# Shaping a minibinder against a LysR-family regulator

A glutamine at the end of a target β-strand meets two parts of the starting binder at once: its backbone pairs with a binder strand, and it also hydrogen-bonds to the binder's helix. The target is a LysR-family DNA-binding transcriptional regulator from Pseudomonadota, and the binder has 82 residues. All structures and outcomes here come from computation, not from experiment.

Target sequence: MSLGSYEVFVAIVERGSLAAAAQQLNLSPSAVSHALAAFEQSLGFSLFIRGRTGVRLTAGGEELLLTVREVLQANEKLRQHVAQLQGLETGTVTIGTISSVSVMWMPSIIRSFKERFPRIKIVIEQGGYDDVTDGILKNRVDLGFVTSPGAPGLELIPLYADPLLCITPQAFEPLNKAYMTVAELSKTNVVMQREDCGKDLHQLLNIHKVVVRACAKAVDDAAIIAMVESGLGVSVIPRLALQHYQTTAQVFPFAPPESRAIALASLGYEALSPAAREMHDQIVRYVTHWATHQ

Starting binder: MDDDIPIEIRIPYTDGDGDRRQMRFAFVIDSEGRLRVAEASVGDNTTEVDVDDDDPRVRLPDDLPADYARSALRILRALRRR

A model of the two together, with the target as the first chain:
Amino acid sequence: MSLGSYEVFVAIVERGSLAAAAQQLNLSPSAVSHALAAFEQSLGFSLFIRGRTGVRLTAGGEELLLTVREVLQANEKLRQHVAQLQGLETGTVTIGTISSVSVMWMPSIIRSFKERFPRIKIVIEQGGYDDVTDGILKNRVDLGFVTSPGAPGLELIPLYADPLLCITPQAFEPLNKAYMTVAELSKTNVVMQREDCGKDLHQLLNIHKVVVRACAKAVDDAAIIAMVESGLGVSVIPRLALQHYQTTAQVFPFAPPESRAIALASLGYEALSPAAREMHDQIVRYVTHWATHQ
Amino acid sequence: MDDDIPIEIRIPYTDGDGDRRQMRFAFVIDSEGRLRVAEASVGDNTTEVDVDDDDPRVRLPDDLPADYARSALRILRALRRR
């Protein structure tokens, strides 16, 4: 077994096909196929089966992937450490993001980081909180943005208490005219986040033990806003997510105030590669500075 | 030449069979801030990406979730220098 075999395996997983993995690795498809076959033969079991949309992991492949990623992560740390001793700043850092962060914070963070470290490759994995958490715990992602409290096994650095806001159609009038209560949502039609796309509203309702009439489920913040603007119902959006949209929807605060606690998650600062530590520190500096001007 | 900034954006999604897949955006921005390469891919399907496209579905494979792709394009636009 070799690092080359591990790299082929993970590239196929990440790219979804042998041909795409070959392109990434600068190898022929036949070379990738031969390397995979040799690896599977040395293991005594198959890692992939053919599916309708390409290759799919076997159960053995899924289990082995966790351990293979640990080896490759350790090797990446080693390569970065060697590069540091040579006076070179190279390597790869993978960041788990969520859509509001990707739009509002990541462009500035990345630009500043690349000015300092132009030869470090940046990989962004954008998803929901569960995708970021899963990525960190499975060594697919070095660090990422989640809400507090996070999953067991994560180290969290608090970043920002992001207000949750109620958005409504133009004709809607809250009971108190100037704000909403979470309980008041039970009297409305509510556009929900689809669970695999975001959980802020779900978590808010759970904490307050409020049951609502879900009139629709939306895949992203833009869809939520459009459905609210059309008069379908009200919804809840973090202020960070709302800041980059122009909308005709009314916006009301909650009373008492409600927020999501955005945090930077990892397996631990000391476990991070040199490049991941630099990105960690850049994120903390940027968000801390940004927050003081809000 | 060696000042190029390689960046990759991955967006996980659940396909029609219930399997978790990734859409990928790969691009290189040169030292002058110009976009040299931008590609989107899902499995074997790869296409060039117009970073100013408001609806990327015209250029992307049919099974790609365009709503998720819009966030990646915003990051890419923000990274270009003028």
């Amino acid at each position: 077994m070799s690092l080359g075999s591990y790299e082929v395996f993970v590239a196929i997983v990440e790219r979804g096909s042998l041909a795409a993995a070959a392109q990434q690795l600068n190898l022929s498809p036949s070379a990738v196929s031969h390397a995979l076959a040799a690896f599977e033969q040395s293991l005594g079991f198959s890692l992939f089966i053919r599916g309708r949309t390409g290759v799919r992991l076997t159960a053995g492949g899924e289990e082995l992937l966790l351990t293979v990623r640990e080896v490759l992560q350790a090797n990446e740390k080693l390569r970065q450490h060697v590069a540091q001793l040579q006076g070179l700043e190279t390597g790869t850092v993978t960041i788990g993001t969520i859509s509001s962060v990707s739009v509002m914070w990541m462009p500035s963070i990345i630009r500043s980081f690349k000015e300092r470290f132009p030869r470090i490759k940046i990989v962004i994995e954008q998803g929901g909180y569960d995708d970021v958490t899963d990525g960190i715990l499975k060594n697919r992602v070095d660090l990422g943005f989640v809400t507090s409290p996070g999953a067991p096994g994560l180290e969290l650095i608090p970043l920002y208490a992001d207000p949750l806001l109620c958005i409504t159609p133009q004709a809607f009038e809250p009971l108190n005219k100037a704000y909403m209560t979470v309980a008041e949502l039970s009297k409305t039609n509510v556009v929900m986040q689809r669970e695999d796309c975001g959980k802020d509203l779900h978590q808010l309702l759970n904490i307050h033990k409020v049951v609502v009439r879900a009139c629709a489920k939306a895949v992203d913040d833009a869809a939520i806003i459009a459905m609210v603007e059309s008069g379908l119902g009200v919804s809840v959006i973090p202020r960070l997510a709302l800041q980059h949209y122009q909308t005709t929807a009314q916006v009301f605060p909650f009373a008492p105030p409600e927020s999501r606690a955005i945090a930077l998650a990892s397996l631990g600062y000391e476990a991070l590669s040199p490049a991941a530590r630099e990105m960690h520190d850049q994120i903390v500096r940027y968000v801390t500075h940004w927050a003081t001007h809000q | 030449m060696d000042d190029d900034i390689p960046i990759e954006i991955r967006i996980p999604y659940t396909d029609g069979d219930g399997d978790r897949r990734q859409m990928r955006f790969a691009f290189v921005i040169d030292s002058e801030g110009r976009l040299r390469v931008a590609e989107a891919s899902v499995g074997d399907n790869t296409t060039e990406v117009d970073v100013d496209d408001d609806d990327p579905r015209v250029r992307l494979p049919d099974d790609l979730p365009a709503d998720y792709a819009r966030s990646a394009l915003r990051i890419l636009r923000a990274l270009r220098r003028r």

Each design adds substitutions to the running best, initially the starting binder, and is compared with it.

## The paired strand and the helix face

The first design is R10Q+Y68F. Binder Arg10 pairs with the target strand, forms a salt bridge with target Glu14 and lies against Val123 and Glu125. Binder Tyr68 touches target Cys197. Assuming the binder acquires both substitutions, the complex is predicted to be less stable, so neither is kept. Gln10 preserves the backbone pairing but loses both glutamates, and Phe68 only grazes target Gln126. The missing salt bridge is a plausible cause, though the tyrosine hydroxyl may also matter.

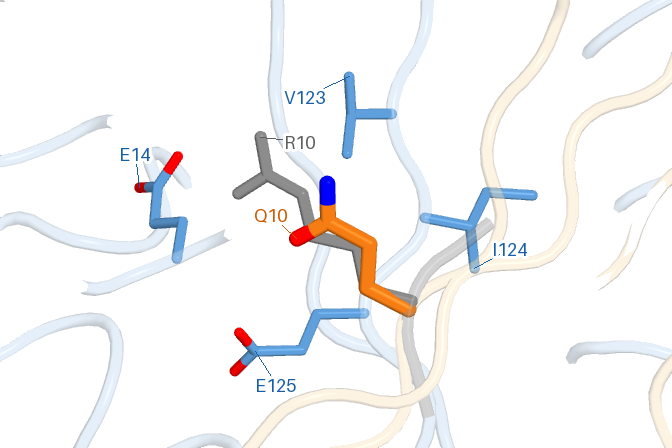
R10Q near target Glu14, Val123, Ile124 and Glu125, with the old side chain gray, the new one orange and target residues blue. These views use one predicted model apiece and draw its polar contacts as dashes; only those that persist from model to model count as bonds in the text.

Next comes R24I+I75L. Binder Arg24 rests against the equally positive target Arg15, and binder Ile75 touches target Ser102. The pair seems to enhance predicted affinity, and this design becomes the running best. Ile24 retains the Arg15 contact without the repulsion, and binder Glu8 gains a salt bridge to that arginine. Leu75 reaches target Met106, Pro107 and Ile110. Both charge relief and better nonpolar packing could contribute.

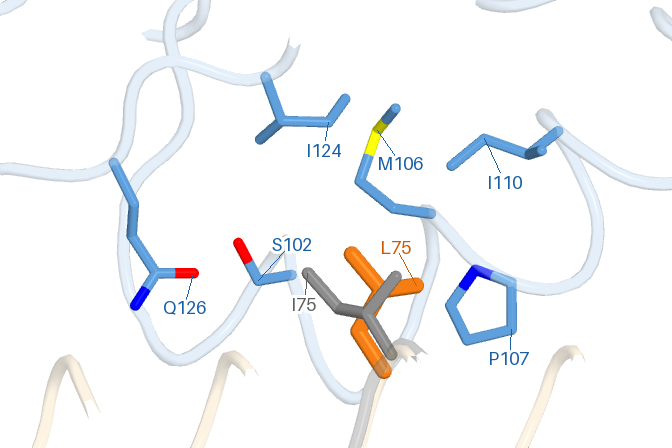
I75L with target Ser102, Met106, Pro107 and Ile110.

## The second strand and the end of the helix

D19N alters binder Asp19, which forms a salt bridge with target Arg56. Modelled engagement of the target persists essentially unchanged, and the running best stands. Asn19 still lies against Arg56, now without the charge pairing. That bridge probably adds little, as is common where water competes for both partners.

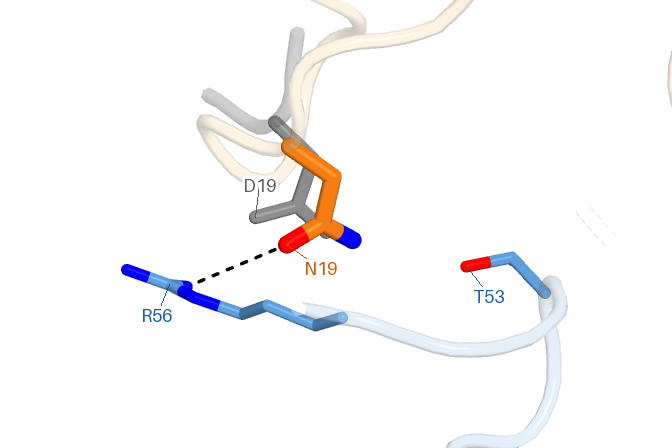
D19N beside target Thr53 and Arg56.

In I11M+A78S, binder Ile11 starts with only a glancing contact to target Gln126. Binder Ala78 sits against target Pro107 and hydrogen-bonds through its backbone to Arg111. Predicted binding after these substitutions is about the same, and they are not adopted. Both new residues repeat the old contacts, suggesting that their extra atoms find little to do. Binder Arg74 loses a hydrogen bond to target His244 at no evident net cost.

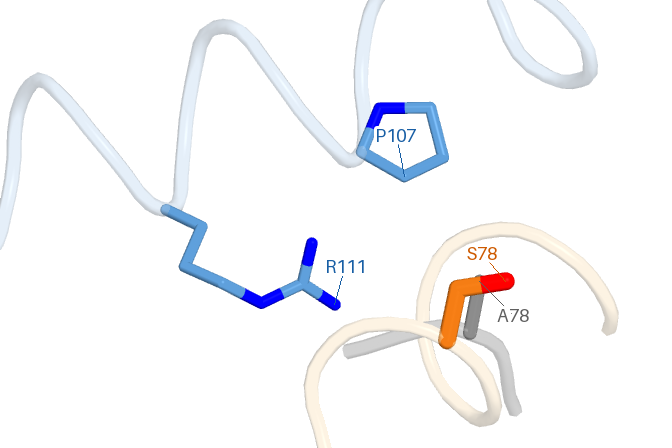
A78S beside target Pro107 and Arg111.

## The acidic loop and the flanking contacts

D67E lengthens binder Asp67, which hydrogen-bonds to target Ser99 and, through its backbone, to Asp220. Its charge lies close to both Asp220 and Asp221 in this target loop. With this substitution, the complex is expected to be more stable, and Glu67 joins the running best. It rests against Ser99 and Asp220, but its charge now approaches only Asp221. The extra methylene probably lets the carboxylate escape some repulsion while maintaining contact.

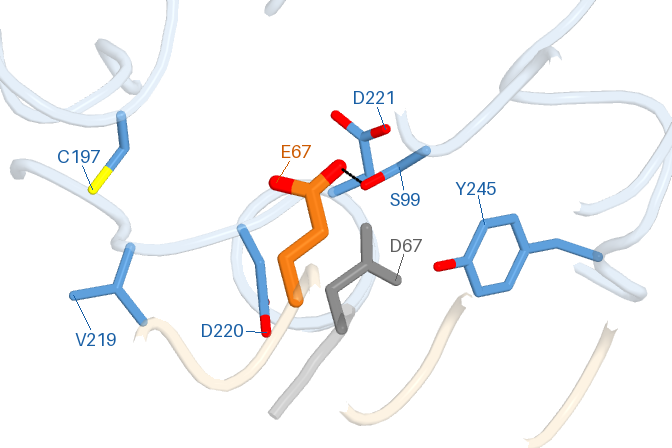
D67E with target Ser99, Val219, Asp220 and Asp221.

G43P+R74H changes binder Gly43, whose backbone hydrogen-bonds to that of target Arg15, and binder Arg74, which leans on target Val103 and His244. The combination appears to diminish computed affinity and is set aside. Pro43 touches target Gly16 but loses the backbone bond, while His74 retains only Val103. Proline lacks an amide hydrogen and restricts the backbone, so it may suit this loop poorly, although its effect is not isolated.

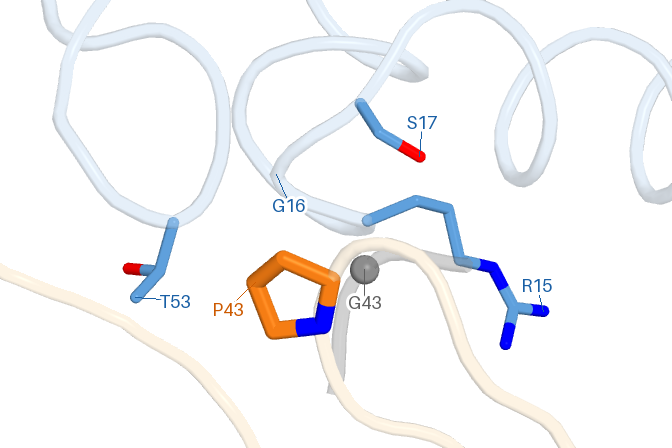
G43P near target Arg15, Gly16, Ser17 and Thr53.

I7F+I29T replaces two binder isoleucines: Ile7 lies against target Lys114 and Ile122, and Ile29 brushes target Ile110. Predicted engagement by this variant wanes, so both isoleucines stay. Phe7 contacts target Ile110, Ile122 and Ile124 but leaves Lys114, and Thr29 makes no lasting contact. The ring may fit awkwardly, or threonine may weaken the binder's own packing; the contacts do not decide the matter.

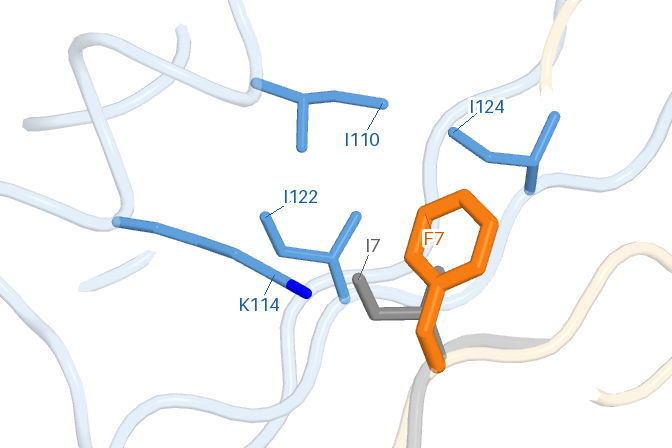
I7F among target Ile110, Lys114, Ile122 and Ile124.

P12S+E67Q alters binder Pro12, which touches target Glu125, and binder Glu67, beside target Ser99 and Asp220. Binding afterward is predicted to be weaker, and the pair is dropped. Ser12 merely skims target Gln126. Gln67 sheds the repulsion from Asp221 but loses Ser99, while binder Tyr68 loses target Gln126 and Gly128. These losses may outweigh any benefit of removing the charge.

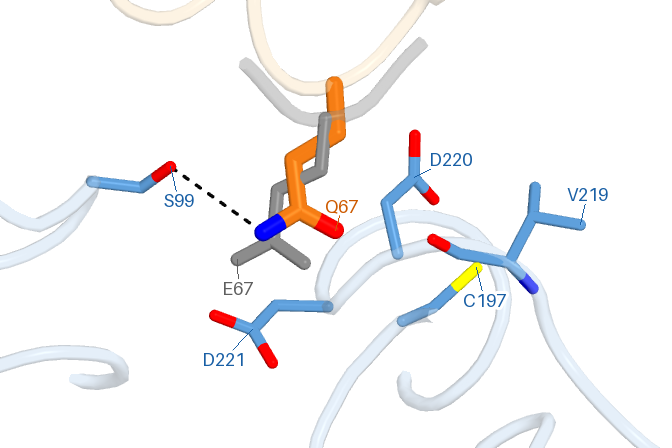
E67Q with target Ser99, Val219, Asp220 and Asp221.

R70D+S71A changes neighbors on the binder helix. Arg70 forms a salt bridge with target Asp220, and Ser71 hydrogen-bonds to target Ser99 and Gln126. Assuming the binder acquires both, the modelled complex is more stable, and this becomes the running best. Asp70 has no persistent target contact, while Ala71 simply rests against Ser99. The contacts alone do not explain the gain. Alanine favors helices and is easier to bury than serine, which might help, but neither substitution is tested alone.

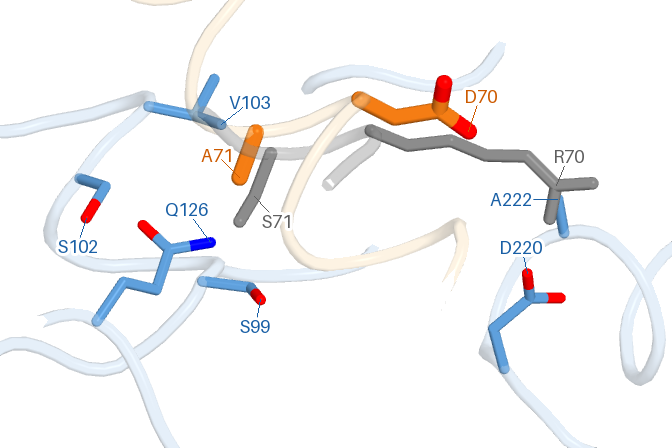
R70D+S71A with target Ser99, Ser102, Gln126 and Asp220.

## The nonpolar patch and its rim

In E8A+L75F, the original binder Glu8 pairs with the target strand and forms a salt bridge with Lys121. Binder Leu75 lies against target Ser102, Met106, Pro107 and Ile110. These substitutions seem to diminish predicted affinity sharply and are discarded. Ala8 keeps the backbone pairing but loses Lys121, and binder Asp17 loses its bridge to target Arg52. Phe75 keeps leucine's partners and adds target Ile124. Lost charge pairing, crowding by the ring, or both could be responsible: touching more residues need not mean fitting better.

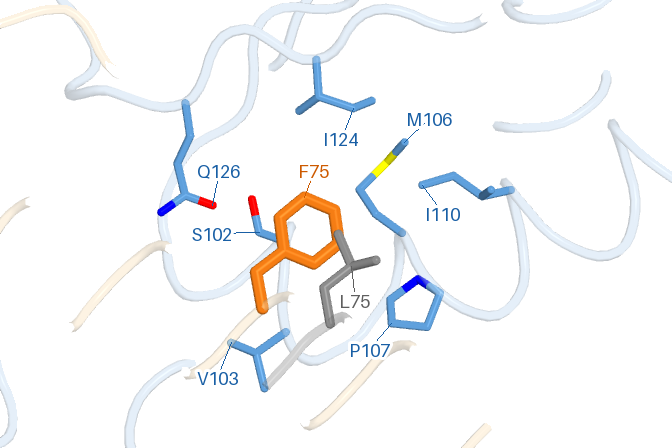
L75F with target Ser102, Met106, Pro107, Ile110 and Ile124.

D19N+A78R revisits binder Asp19, paired with target Arg56, and binder Ala78, beside target Pro107 and Arg111. Computed engagement holds roughly steady, leaving the running best in place. Asn19 again gives up its salt bridge. Arg78 extends across target Val103, Met104 and Pro107 and bonds to the Val103 backbone, but the link to Arg111 disappears. Contacts with target Arg52 and Thr53 are also lost, so gains and losses may cancel.

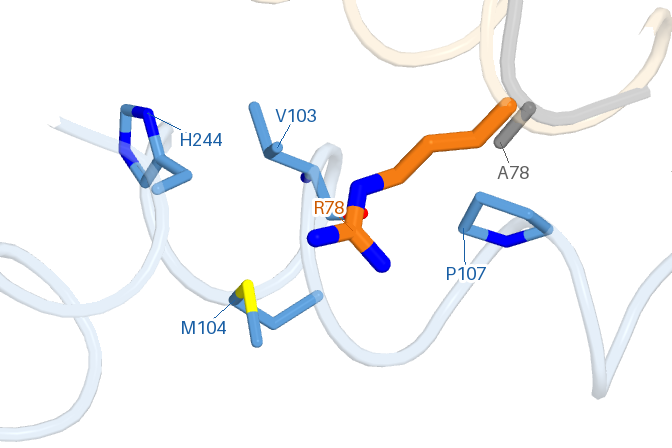
A78R with target Val103, Met104, Pro107 and His244.

I7D+A78D places carboxylates at binder Ile7, which touches target Lys114 and Ile122, and at binder Ala78, against target Pro107. Predicted binding after this pair is far weaker, and it is not retained. The binder shifts on the target, with Asp7 forming a salt bridge to Lys114 and Asp78 hydrogen-bonding to target His244 and Tyr245. These bonds probably cannot repay the cost of stripping water from charges near nonpolar surfaces, though either substitution could dominate.

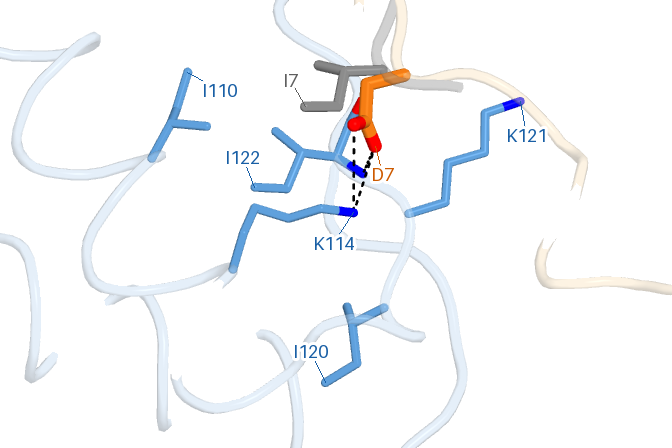
I7D near target Ile110, Lys114, Lys121 and Ile122.

## The amino-terminal loop and the side of the helix

I5M+E32A changes binder Ile5, which lies against target Arg119 and Lys121, and binder Glu32, which has no regular target partner. With both substitutions, the complex is expected to be less stable, so the running best stands. Met5 moves to target Lys114, Pro118 and Ile122. Farther away, binder Asp17 and Arg21 lose target Arg52 and Thr53, respectively, perhaps reflecting a less favorable seating.

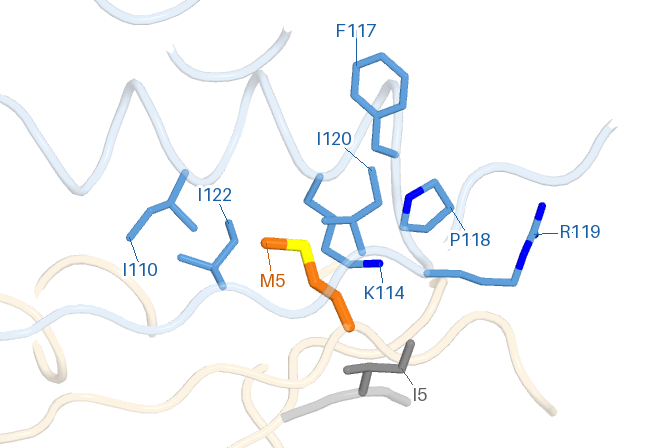
I5M with target Lys114, Pro118, Arg119 and Ile122.

I5M alone replaces the same binder isoleucine beside target Arg119 and Lys121. It appears to diminish modelled affinity and is not kept. Met5 now touches only target Lys114, while binder Ile7 and Glu8 lose packing against target Ile122 and Lys121, respectively. Methionine is therefore sufficient for a loss, possibly because the branched, less flexible isoleucine better steadies the start of the strand.

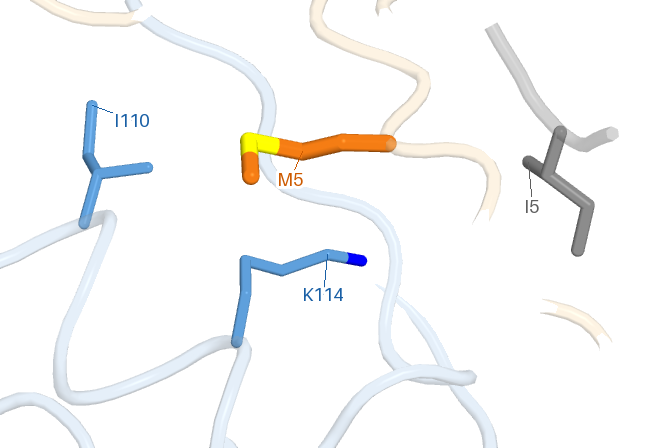
I5M near target Ile110 and Lys114, with the old binder laid onto the new pose.

R74A shortens binder Arg74, which touches target Val103 and hydrogen-bonds to the His244 backbone. Predicted engagement persists about unchanged, so arginine stays. Ala74 retains the Val103 contact, suggesting that the hydrogen bond is dispensable. This also casts suspicion on proline in G43P+R74H, although histidine could carry a cost of its own.

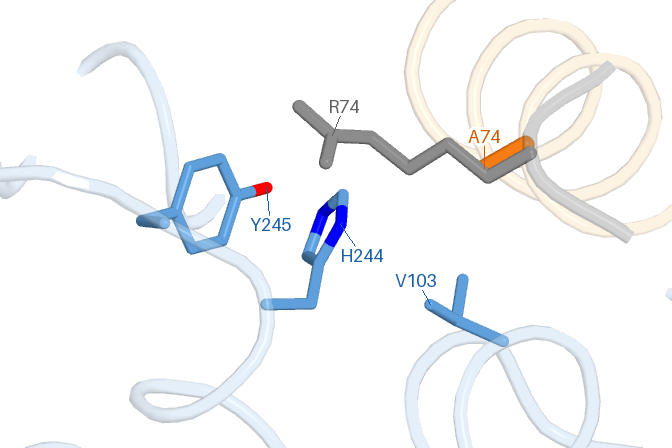
R74A beside target Val103, His244 and Tyr245.

## The whole interface

The overall best design carries R24I+D67E+R70D+S71A+I75L. It is predicted to bind far better than the starting binder, with a confidently modelled interface.

Final binder: MDDDIPIEIRIPYTDGDGDRRQMIFAFVIDSEGRLRVAEASVGDNTTEVDVDDDDPRVRLPDDLPAEYADAALRLLRALRRR

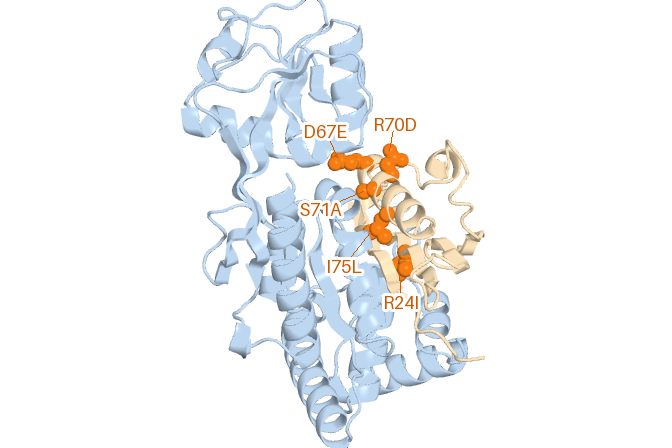
The final complex, with the target pale blue, the binder pale orange and side chains that differ from the start as orange spheres.

The predictions favor a binder that pairs the backbones of residues 8 and 10 with target Ile122, Ile124 and Gln126. Along this stretch, they support isoleucine at binder positions 5 and 7, with Glu8 and Arg10 complementing target Lys121 and Glu14. On the binder helix, they favor Leu75 against the target's Met106, Pro107 and Ile110 patch, Glu67 beside its acidic loop, and a small Ala71, together with Asp70, near target Ser99. Nonpolar Ile24 suits the binder position facing target Arg15. Only the preferences at positions 5 and 67 rest on single substitutions; the others are inferred from pairs.

Binder positions 11, 19, 74 and 78 tolerate some variation without predicted gain. The predictions discourage methionine at position 5 and, less certainly, proline at 43, aromatic rings at 7 or 75, aspartates at 7 and 78, and removal of the paired strand's salt bridges.